A surface that mixes charged helices with nonpolar strands poses a chemical problem: a binder must cover the greasy parts without burying charges that have no partner. Here that surface belongs to a toxin from Alphaproteobacteria, and the binder is an antibody Fv.

Target sequence: MSEYRLTQDADDDLLKLFLYGFETFGLAQAEAYRQDMTRCFQLLADNPRLGRKADEFAPGARRHEHANHVIFYDEQRDGVLIIGIVHERSLRRLGGAKTDR

Starting design: VH: QVQLVQSGAEVKKPGASVKVSCKASGYINGLFLLNWMRQAPGQGLEWMGWINPNYAKPTYADKFQGRVTFTLDTSISTAYMELSRLRSDDTAVYYCAREDLLFLRTGYWGQGTLVTVSS VL: DVVMTQSPLSLPVTLGQPASISCRSSQSLVDSKGDSFLHWYLQKPGQSPQLLIYLASNRASGVPDRFSGSGSGTDFTLKISRVEAEDVGVYYCMQNFQSPDTFGQGTKLEIK

Backbone model:
Amino acid sequence: MSEYRLTQDADDDLLKLFLYGFETFGLAQAEAYRQDMTRCFQLLADNPRLGRKADEFAPGARRHEHANHVIFYDEQRDGVLIIGIVHERSLRRLGGAKTDR
Amino acid sequence: QVQLVQSGAEVKKPGASVKVSCKASGYINGLFLLNWMRQAPGQGLEWMGWINPNYAKPTYADKFQGRVTFTLDTSISTAYMELSRLRSDDTAVYYCAREDLLFLRTGYWGQGTLVTVSS
Amino acid sequence: DVVMTQSPLSLPVTLGQPASISCRSSQSLVDSKGDSFLHWYLQKPGQSPQLLIYLASNRASGVPDRFSGSGSGTDFTLKISRVEAEDVGVYYCMQNFQSPDTFGQGTKLEIK
């Protein structure tokens, strides 16, 4: 299997998301969503070009929607580097999520 | 721990321009928007717009479109807000603030920059 | 634009007593997933605004649990269960659901 890694920022995003889910929906739901998210990271590692180009980041950045979040990542030689997780509504605020670079 | 440090107070005449700086210190990586707000003396907060630091794309509130410009100098982790054709009712404290895109919340604010416009 | 209307605009409170501030939006702030994009800020005298509550009901880091937010859609409430001297300042609600971002007029909380 190809590998995924998280930047410090992405790891912090995942933690914040888990804590939010725990406070809002309880441990079981927060844990299930975290597991689904990490399965999605592995899917991206196995299929690095699955996400759409996300030119608002460094060259080669891509984004993939998962539930009500968007995963931002870079292609790597043997997988992907997860660089951030944002709320889906943030695409509207980013304004240029679809723009080619 | 993120800190936003803004440039000092300024006194301007009507018709001039002002450029306020906002320097980030500490941990600044990740996905965020840098917002600009202002607050006239004794008044409430007014949103001016934001800039996406990842590719320097600004969004301006309609009220300021054509008079305000947001820019970045990423080499020194500094954002700028320039407001032109100043009027006396532009007298305000101007704030930069960092918005977290995971929760769309604005948790880090600069200390504010007083801009006084008087003849 | 979404108009944010706060009530009351002036709130004198006896130290140790509860306080409640209302915020109404002219349009719904709830998305299809049930999140309300309504946030509360406190501006203490001489300071920058500080985030208290995000997404209607979640306390920001370091905010005491005597602060709570509730509401969904168009009607929102900030409550302080027991007012302390450090709670003096102006409280703002803010929405970032629809551009432009807009603030309420502010509620000035004072100890009487």
């Amino acid at each position: 299997m190809s590998e995924y890694r998280l930047t410090q920022d992405a790891d912090d995003d995942l933690l914040k998301l888990f804590l939010y889910g725990f406070e809002t929906f309880g441990l079981a739901q927060a844990e299930a969503y975290r597991q689904d998210m990490t399965r999605c990271f592995q899917l991206l590692a196995d299929n690095p070009r699955l996400g759409r180009k996300a030119d608002e980041f460094a060259p080669g950045a891509r984004r993939h929607e998962h539930a009500n979040h968007v995963i931002f990542y870079d292609e790597q030689r043997d997988g992907v580097l997860i660089i951030g997780i944002v709320h889906e509504r943030s695409l509207r605020r980013l304004g240029g999520a679809k723009t080619d670079r | 721990q993120v800190q936003l440090v803004q440039s000092g107070a300024e006194v301007k005449k009507p018709g001039a321009s002002v450029k306020v700086s906002c320097k980030a210190s500490g941990y600044i990586n990740g996905l965020f928007l840098l917002n600009w707000m202002r607050q006239a003396p004794g008044q409430g907060l007014e949103w001016m717009g934001w800039i996406n630091p990842n590719y320097a794309k600004p969004t301006y509130a309609d009220k300021f479109q054509g008079r305000v410009t947001f820019t970045l100098d990423t080499s020194i982790s500094t954002a700028y807000m320039e407001l032109s054709r100043l009027r006396s009712d532009d007298t305000a404290v101007y704030y930069c603030a960092r918005e977290d895109l995971l929760f769309l919340r604005t948790g880090y604010w600069g200390q504010g920059t007083l801009v006084t416009v008087s003849s | 634009d979404v108009v944010m209307t706060q009530s009351p605009l002036s709130l004198p409170v006896t130290l140790g007593q509860p306080a409640s501030i209302s915020c109404r939006s002219s349009q719904s702030l709830v998305d299809s997933k049930g999140d309300s994009f309504l946030h509360w800020y406190l501006q203490k005298p001489g300071q920058s605004p500080q985030l208290l509550i995000y997404l209607a009901s979640n306390r920001a880091s370091g905010v005491p649990d005597r602060f709570s937010g509730s509401g969904s859609g168009t009607d929102f409430t900030l409550k302080i269960s027991r007012v302390e001297a450090e709670d003096v300042g102006v409280y703002y609600c803010m929405q970032n659901f629809q551009s432009p971002d807009t603030f309420g007029q502010g509620t000035k909380l004072e100890i009487k």

Structures and binding changes alike are computed predictions, not measurements. Numbering is sequential along each chain. Binder residues are marked heavy or light, and unmarked residues are the target's. Each variant is built on and compared with the reference, the best design so far.

## Variant 1: CDR-H3

What does heavy E99M+L101F do? Heavy E99 forms a salt bridge with R93, while heavy L101 sits against V86, S90 and L94.

Result: Predicted affinity falls sharply. No reliable pose emerges, so a lost charge pair and an oversized ring are only plausible causes.

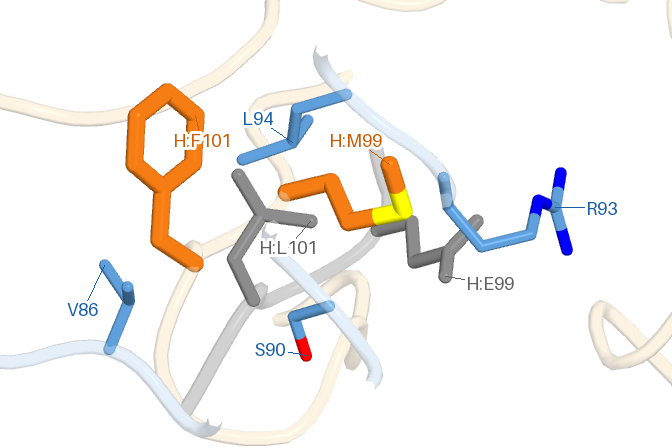
Heavy E99M+L101F near target V86, S90, R93 and L94, with old side chains gray, new ones orange and target residues blue. Only one of the repeated predictions is pictured each time, with dashes for its possible hydrogen bonds; the text goes by what most predictions agree on, which may be fewer bonds.

## Variant 2: A hydroxyl and a proline

How does heavy Y55F+P58T fare? Heavy Y55 rests on E56, and heavy P58 has no stable contact.

Result: Predicted affinity rises, and this becomes the reference. In a shifted pose, heavy F55 meets A58, F72 and L94, and heavy T58 makes a backbone hydrogen bond with K98. Shedding the hydroxyl may let the ring enter a nonpolar patch, though either substitution could contribute.

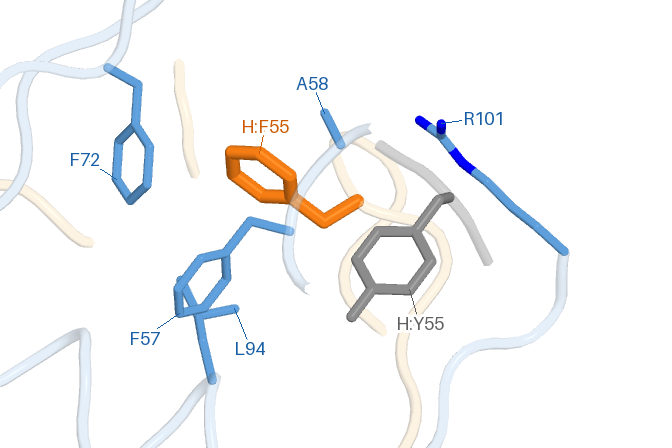
Heavy Y55F near target A58, F72 and L94, with the old binder overlaid on the new pose.

## Variant 3: Polar residues in CDR-H2

What about heavy N54Q+K57I? Heavy N54 grazes D9, while heavy K57 hydrogen-bonds to the backbones of E56 and L94.

Result: The pair lowers predicted affinity. Heavy Q54 stays peripheral, and heavy I57 touches P59. Isoleucine's side chain cannot donate hydrogen bonds, a likely cost.

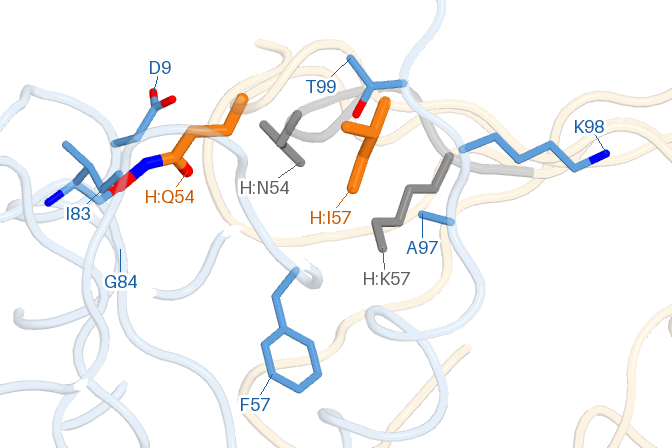
Heavy N54Q+K57I with target D9, F57, I83 and K98.

## Variant 4: Nonpolar shapes

What follows from heavy L31M+F103L? Heavy L31 covers G84 and V86, and heavy F103 lies along K16, L17 and Y20.

Result: Predicted affinity rises sharply, making this the reference. Heavy M31 keeps both strand contacts and adds packing and a backbone hydrogen bond to D13, while heavy L103 retains K16 and Y20. Flexible methionine may bridge strand and helix better, but the gain belongs to the pair.

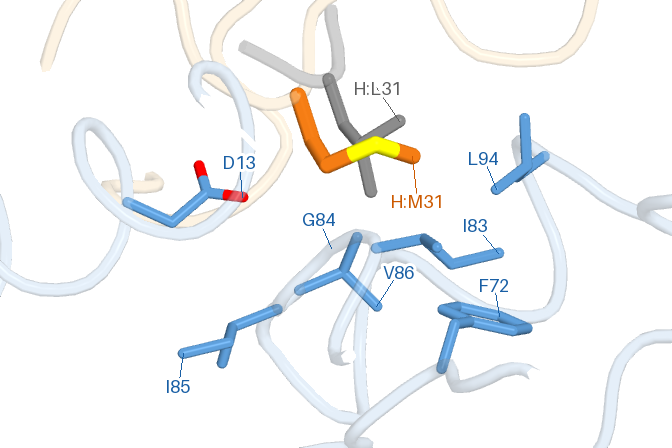
Heavy L31M beside target D13, G84 and V86.

## Variant 5: Earlier aromatics

What if heavy F55Y+L103F restores two original residues? Heavy F55 now nestles among F57, A58, F72, I83 and L94, and heavy L103 touches K16 and Y20.

Result: There is a large fall in predicted affinity. Heavy F103 keeps the same partners, but heavy Y55 reaches only A58 and P59, suggesting that the patch disfavors a hydroxyl. Heavy I28 also loses its hold on the helix at D12, L15 and K16.

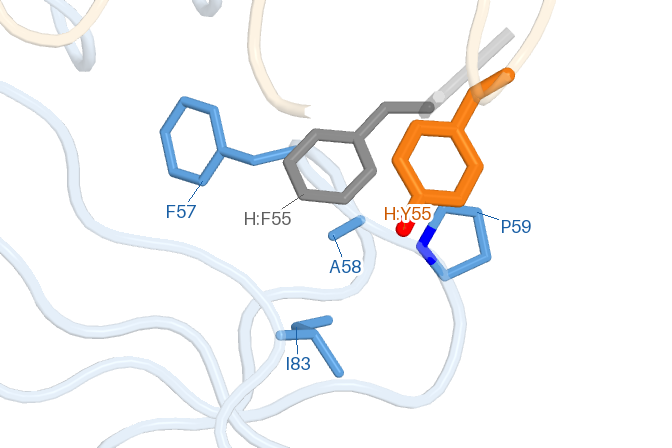
Heavy F55Y near target A58 and P59, with the old binder overlaid on the new pose.

## Variant 6: Around target R93

How does heavy W50V + light D101Q compare? Heavy W50 brushes R93 and L94, and light D101 forms a salt bridge with R93.

Result: Predicted affinity falls. Heavy V50 makes no lasting contact, and light Q101 only grazes R93. Removing a countercharge probably contributes.

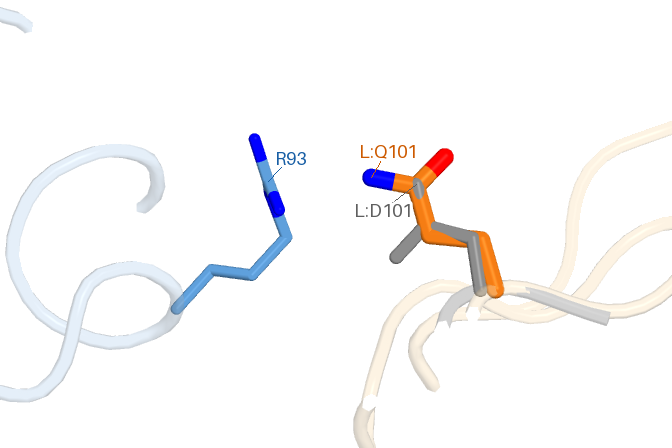
Light D101Q beside target R93.

## Variant 7: CDR-H1

What does heavy N29S+G30M change? The backbone of heavy N29 hydrogen-bonds to K16, while heavy G30 skims the same helix.

Result: Predicted affinity drops steeply. Heavy S29 bonds to D13 and heavy M30 touches D9, but heavy I28 loses its helix contacts. The loop may need glycine's small size or flexibility.

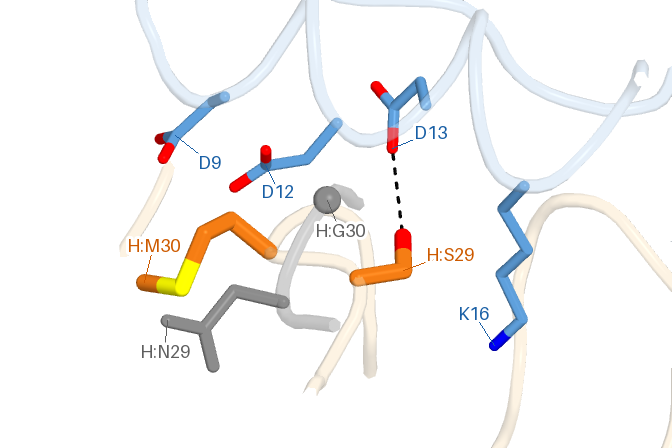
Heavy N29S+G30M with target D9, D12, D13 and K16.

## Variant 8: A charge and a ring

What happens with heavy F55R + light L55F? Heavy F55 occupies the nonpolar patch, and light L55 leans on R89.

Result: A large fall in predicted affinity follows. Light F55 still touches R89. Heavy R55 gains a salt bridge with D74 but leaves most of the patch, probably because burying a charge there is costly.

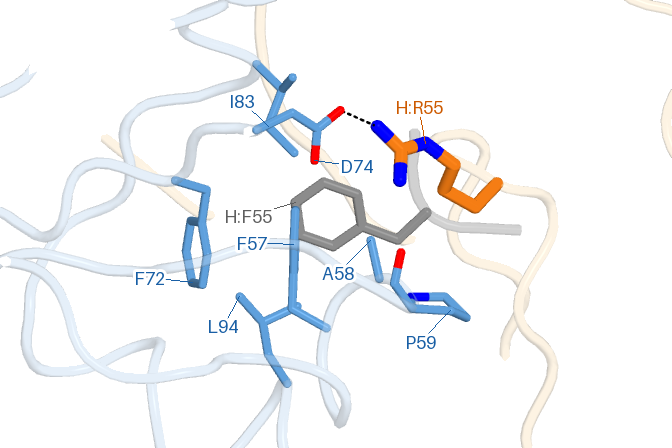
Heavy F55R with target F57, F72, D74 and L94.

## Variant 9: An acid and a shorter branch

How does heavy R98D+L101V do? Heavy R98 has no regular target partner. Heavy L101 touches V86, S90 and L94, and its backbone bonds to H87 and S90.

Result: Predicted affinity falls. Heavy V101 keeps the hydrogen bonds but seems too short to reach V86 and L94. Heavy D98 remains unengaged, though the charge reversal could act indirectly.

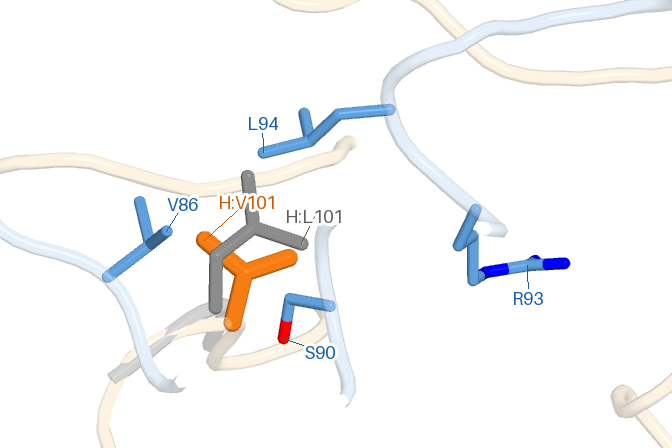
Heavy L101V near target V86, S90 and L94.

## Variant 10: Position 55 in both chains

What comes of heavy F55W + light L55D? Heavy F55 sits in the patch around F72, and light L55 meets R89.

Result: Predicted affinity holds about level, and the reference stays. Heavy W55 keeps the same partners, so a larger ring appears to fit. Light D55 forms a salt bridge with R89, perhaps offset by light D35 approaching the like-charged E88.

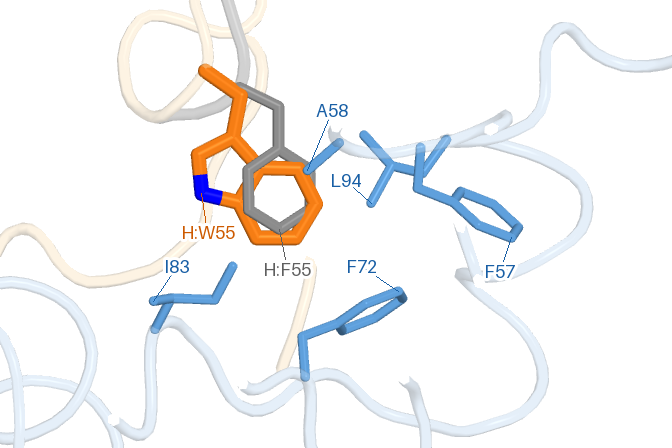
Heavy F55W among target F57, A58, F72, I83 and L94.

## Variant 11: Glycine and tryptophan

What about heavy N54G + light L55W? In this reference, heavy N54 hydrogen-bonds to D9 and light L55 contacts R89.

Result: Predicted affinity declines. Light W55 stays on R89, but heavy G54 cannot keep the bond to D9 and heavy I28 loses the helix. Either loss could matter.

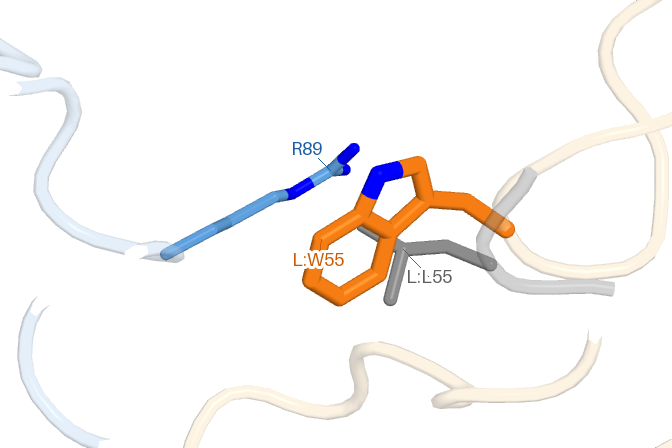
Light L55W beside target R89.

## Variant 12: Neighboring leucines

What does heavy L101F+L102I do? Heavy L101 covers V86, S90 and L94, while heavy L102 spans D13, K16, L17, H69, I85 and V86.

Result: Predicted affinity falls steeply, with no dependable pose. Both variants containing heavy F101 behave this way, which suggests crowding, although neither isolates it.

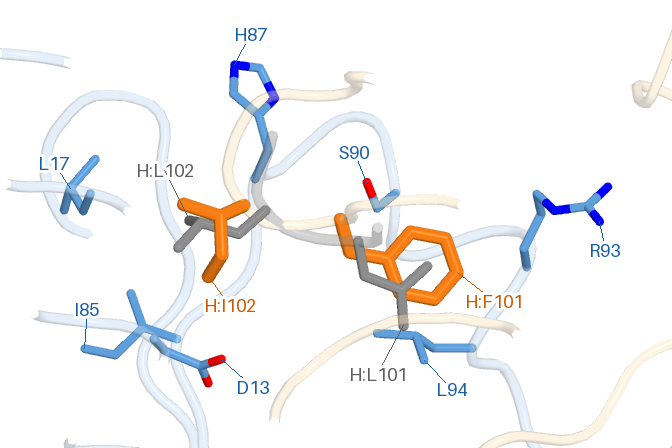
Heavy L101F+L102I with target L17, I85, S90 and L94.

## Variant 13: Two arginines

How does heavy L101R+L103R fare? Heavy L101 sits against V86, S90 and L94, and heavy L103 against K16 and Y20.

Result: The fall in predicted affinity is large. In a different pose, heavy R101 bonds to the backbone of target R101, and heavy R103 pairs with D13. Long, charged side chains seem incompatible with the earlier fit.

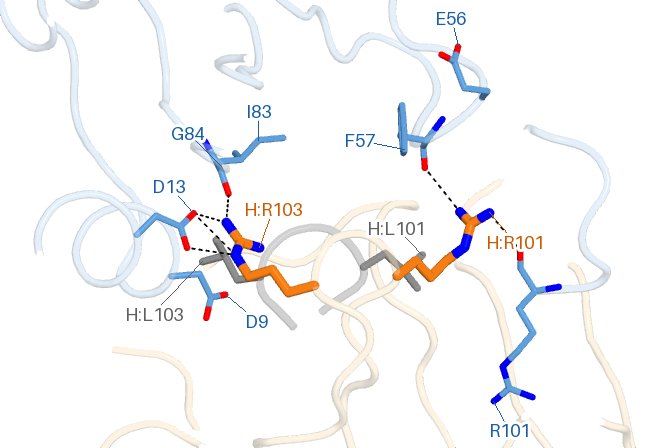
Heavy L101R+L103R near target D13, I83 and R101, with the old binder overlaid on the new pose.

## Variant 14: Polar to nonpolar

What happens with heavy N52F+R105M? Heavy N52 touches L94, and heavy R105 lies against Y20 and hydrogen-bonds to it.

Result: Predicted affinity falls. Heavy F52 keeps L94, but heavy M105 lets go of Y20 and heavy I28 loses its helix contacts, both plausible costs.

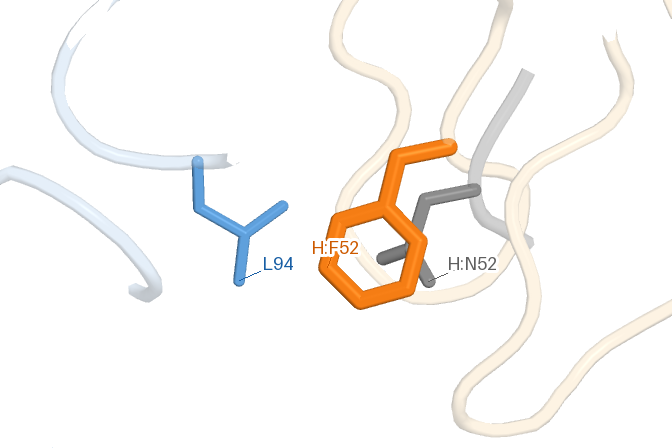
Heavy N52F beside target L94.

## Variant 15: Lysine and tyrosine

How does heavy G30K+F55Y compare? Heavy G30 skims the helix from D9 to K16, and heavy F55 fills the nonpolar patch.

Result: Predicted affinity drops sharply. Heavy K30 engages D9, heavy I28 slips off the helix, and heavy Y55 again reaches only A58 and P59. The hydroxyl is a recurring suspect, though replacing glycine may also hurt.

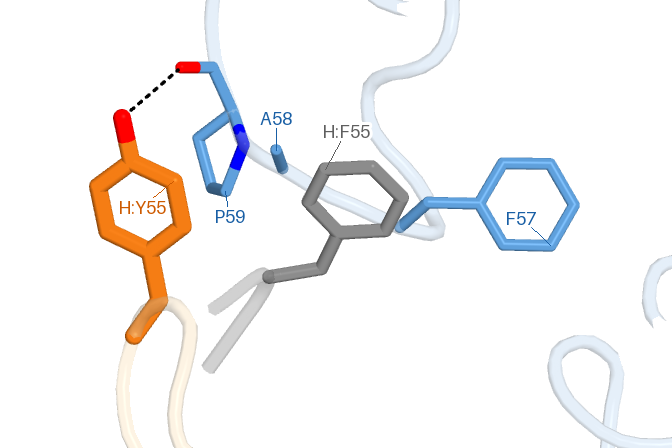
Heavy F55Y near target F57, A58 and P59, with the old binder overlaid on the new pose.

## Variant 16: Either side of the glycine

What does heavy N29F+M31L change? Their backbones hydrogen-bond to K16 and D13 respectively, and heavy M31 also covers D13, G84 and V86.

Result: Predicted affinity falls a long way. Heavy F29 finds no stable partner, and heavy L31 retains only G84 and V86. With heavy I28 also disengaged, the loop's weaker hold on the helix is the likely reason.

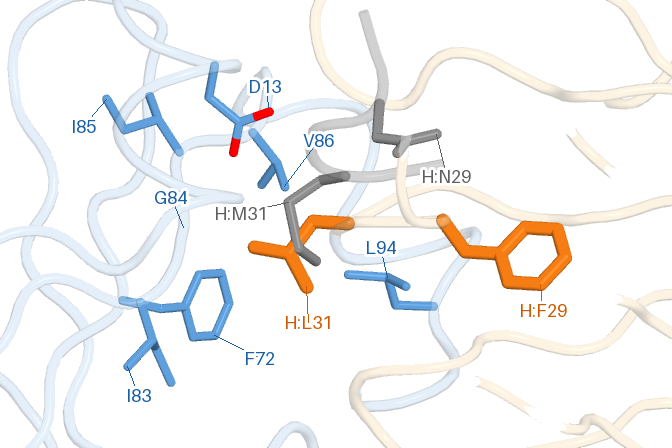
Heavy N29F+M31L with target D13, G84 and V86.

## Variant 17: Light-chain loops

What about light K33V+F97L? Light K33 grazes E88, while light F97 rests on R92 and bonds to it through its backbone.

Result: Predicted affinity is essentially unchanged, so the reference stays. Light V33 has no firm contact, and light L97 still touches R92 without the hydrogen bond. Neither original side chain appears essential.

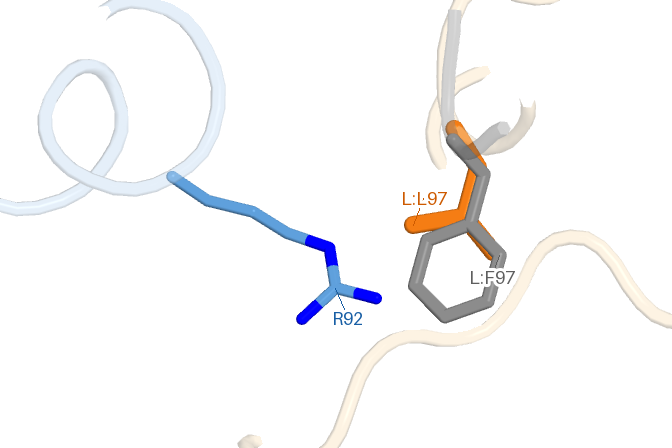
Light F97L beside target R92.

## Variant 18: Relocating an arginine

What follows from heavy N54R+R105Y? Heavy N54 hydrogen-bonds to D9, and heavy R105 to Y20.

Result: Predicted affinity falls. Heavy R54 gains salt bridges with D9 and D13, but heavy Y105 loses Y20 and heavy I28 loses the helix. The new charge pairs apparently fail to compensate.

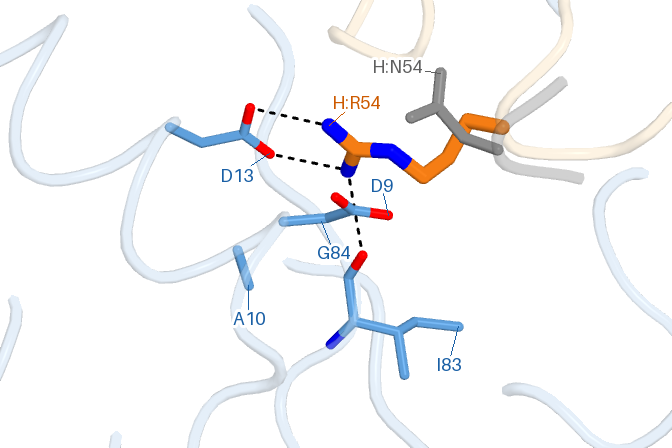
Heavy N54R near target D9, D13 and I83.

## What this target wants

The best design is variant 4, which carries heavy L31M+Y55F+P58T+F103L and has far higher predicted affinity than the start.

Final design: VH: QVQLVQSGAEVKKPGASVKVSCKASGYINGMFLLNWMRQAPGQGLEWMGWINPNFAKTTYADKFQGRVTFTLDTSISTAYMELSRLRSDDTAVYYCAREDLLLLRTGYWGQGTLVTVSS VL: DVVMTQSPLSLPVTLGQPASISCRSSQSLVDSKGDSFLHWYLQKPGQSPQLLIYLASNRASGVPDRFSGSGSGTDFTLKISRVEAEDVGVYYCMQNFQSPDTFGQGTKLEIK

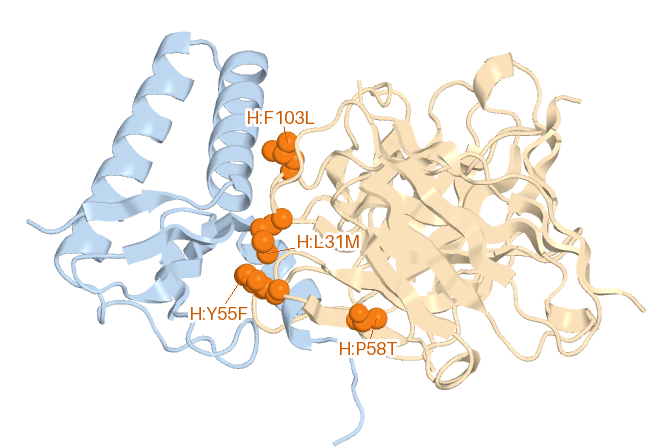
The final complex, with the target pale blue, the binder pale orange and side chains that differ from the start as orange spheres.

The predictions favor a nonpolar center, although paired substitutions make each positional preference an inference. Heavy 55 suits phenylalanine or tryptophan against F57, F72, I83 and L94. Methionine at heavy 31 links D13 to the strand, and leucines at heavy 101 to 103 cover the surface around V86, L17 and Y20.

Around that center, they favor keeping heavy E99 and light D101 paired with R93, heavy N54 bonded to D9, heavy K57 to the target backbone and heavy R105 to Y20. Heavy I28, N29 and G30 are best left along the helix, while light 33, 55 and 97 look more tolerant.

They disfavor tyrosine or arginine at heavy 55, bulk at heavy 30, and a ring, a charge or a shorter branch at heavy 101. New salt bridges bring no predicted gain here when they come at the expense of existing packing.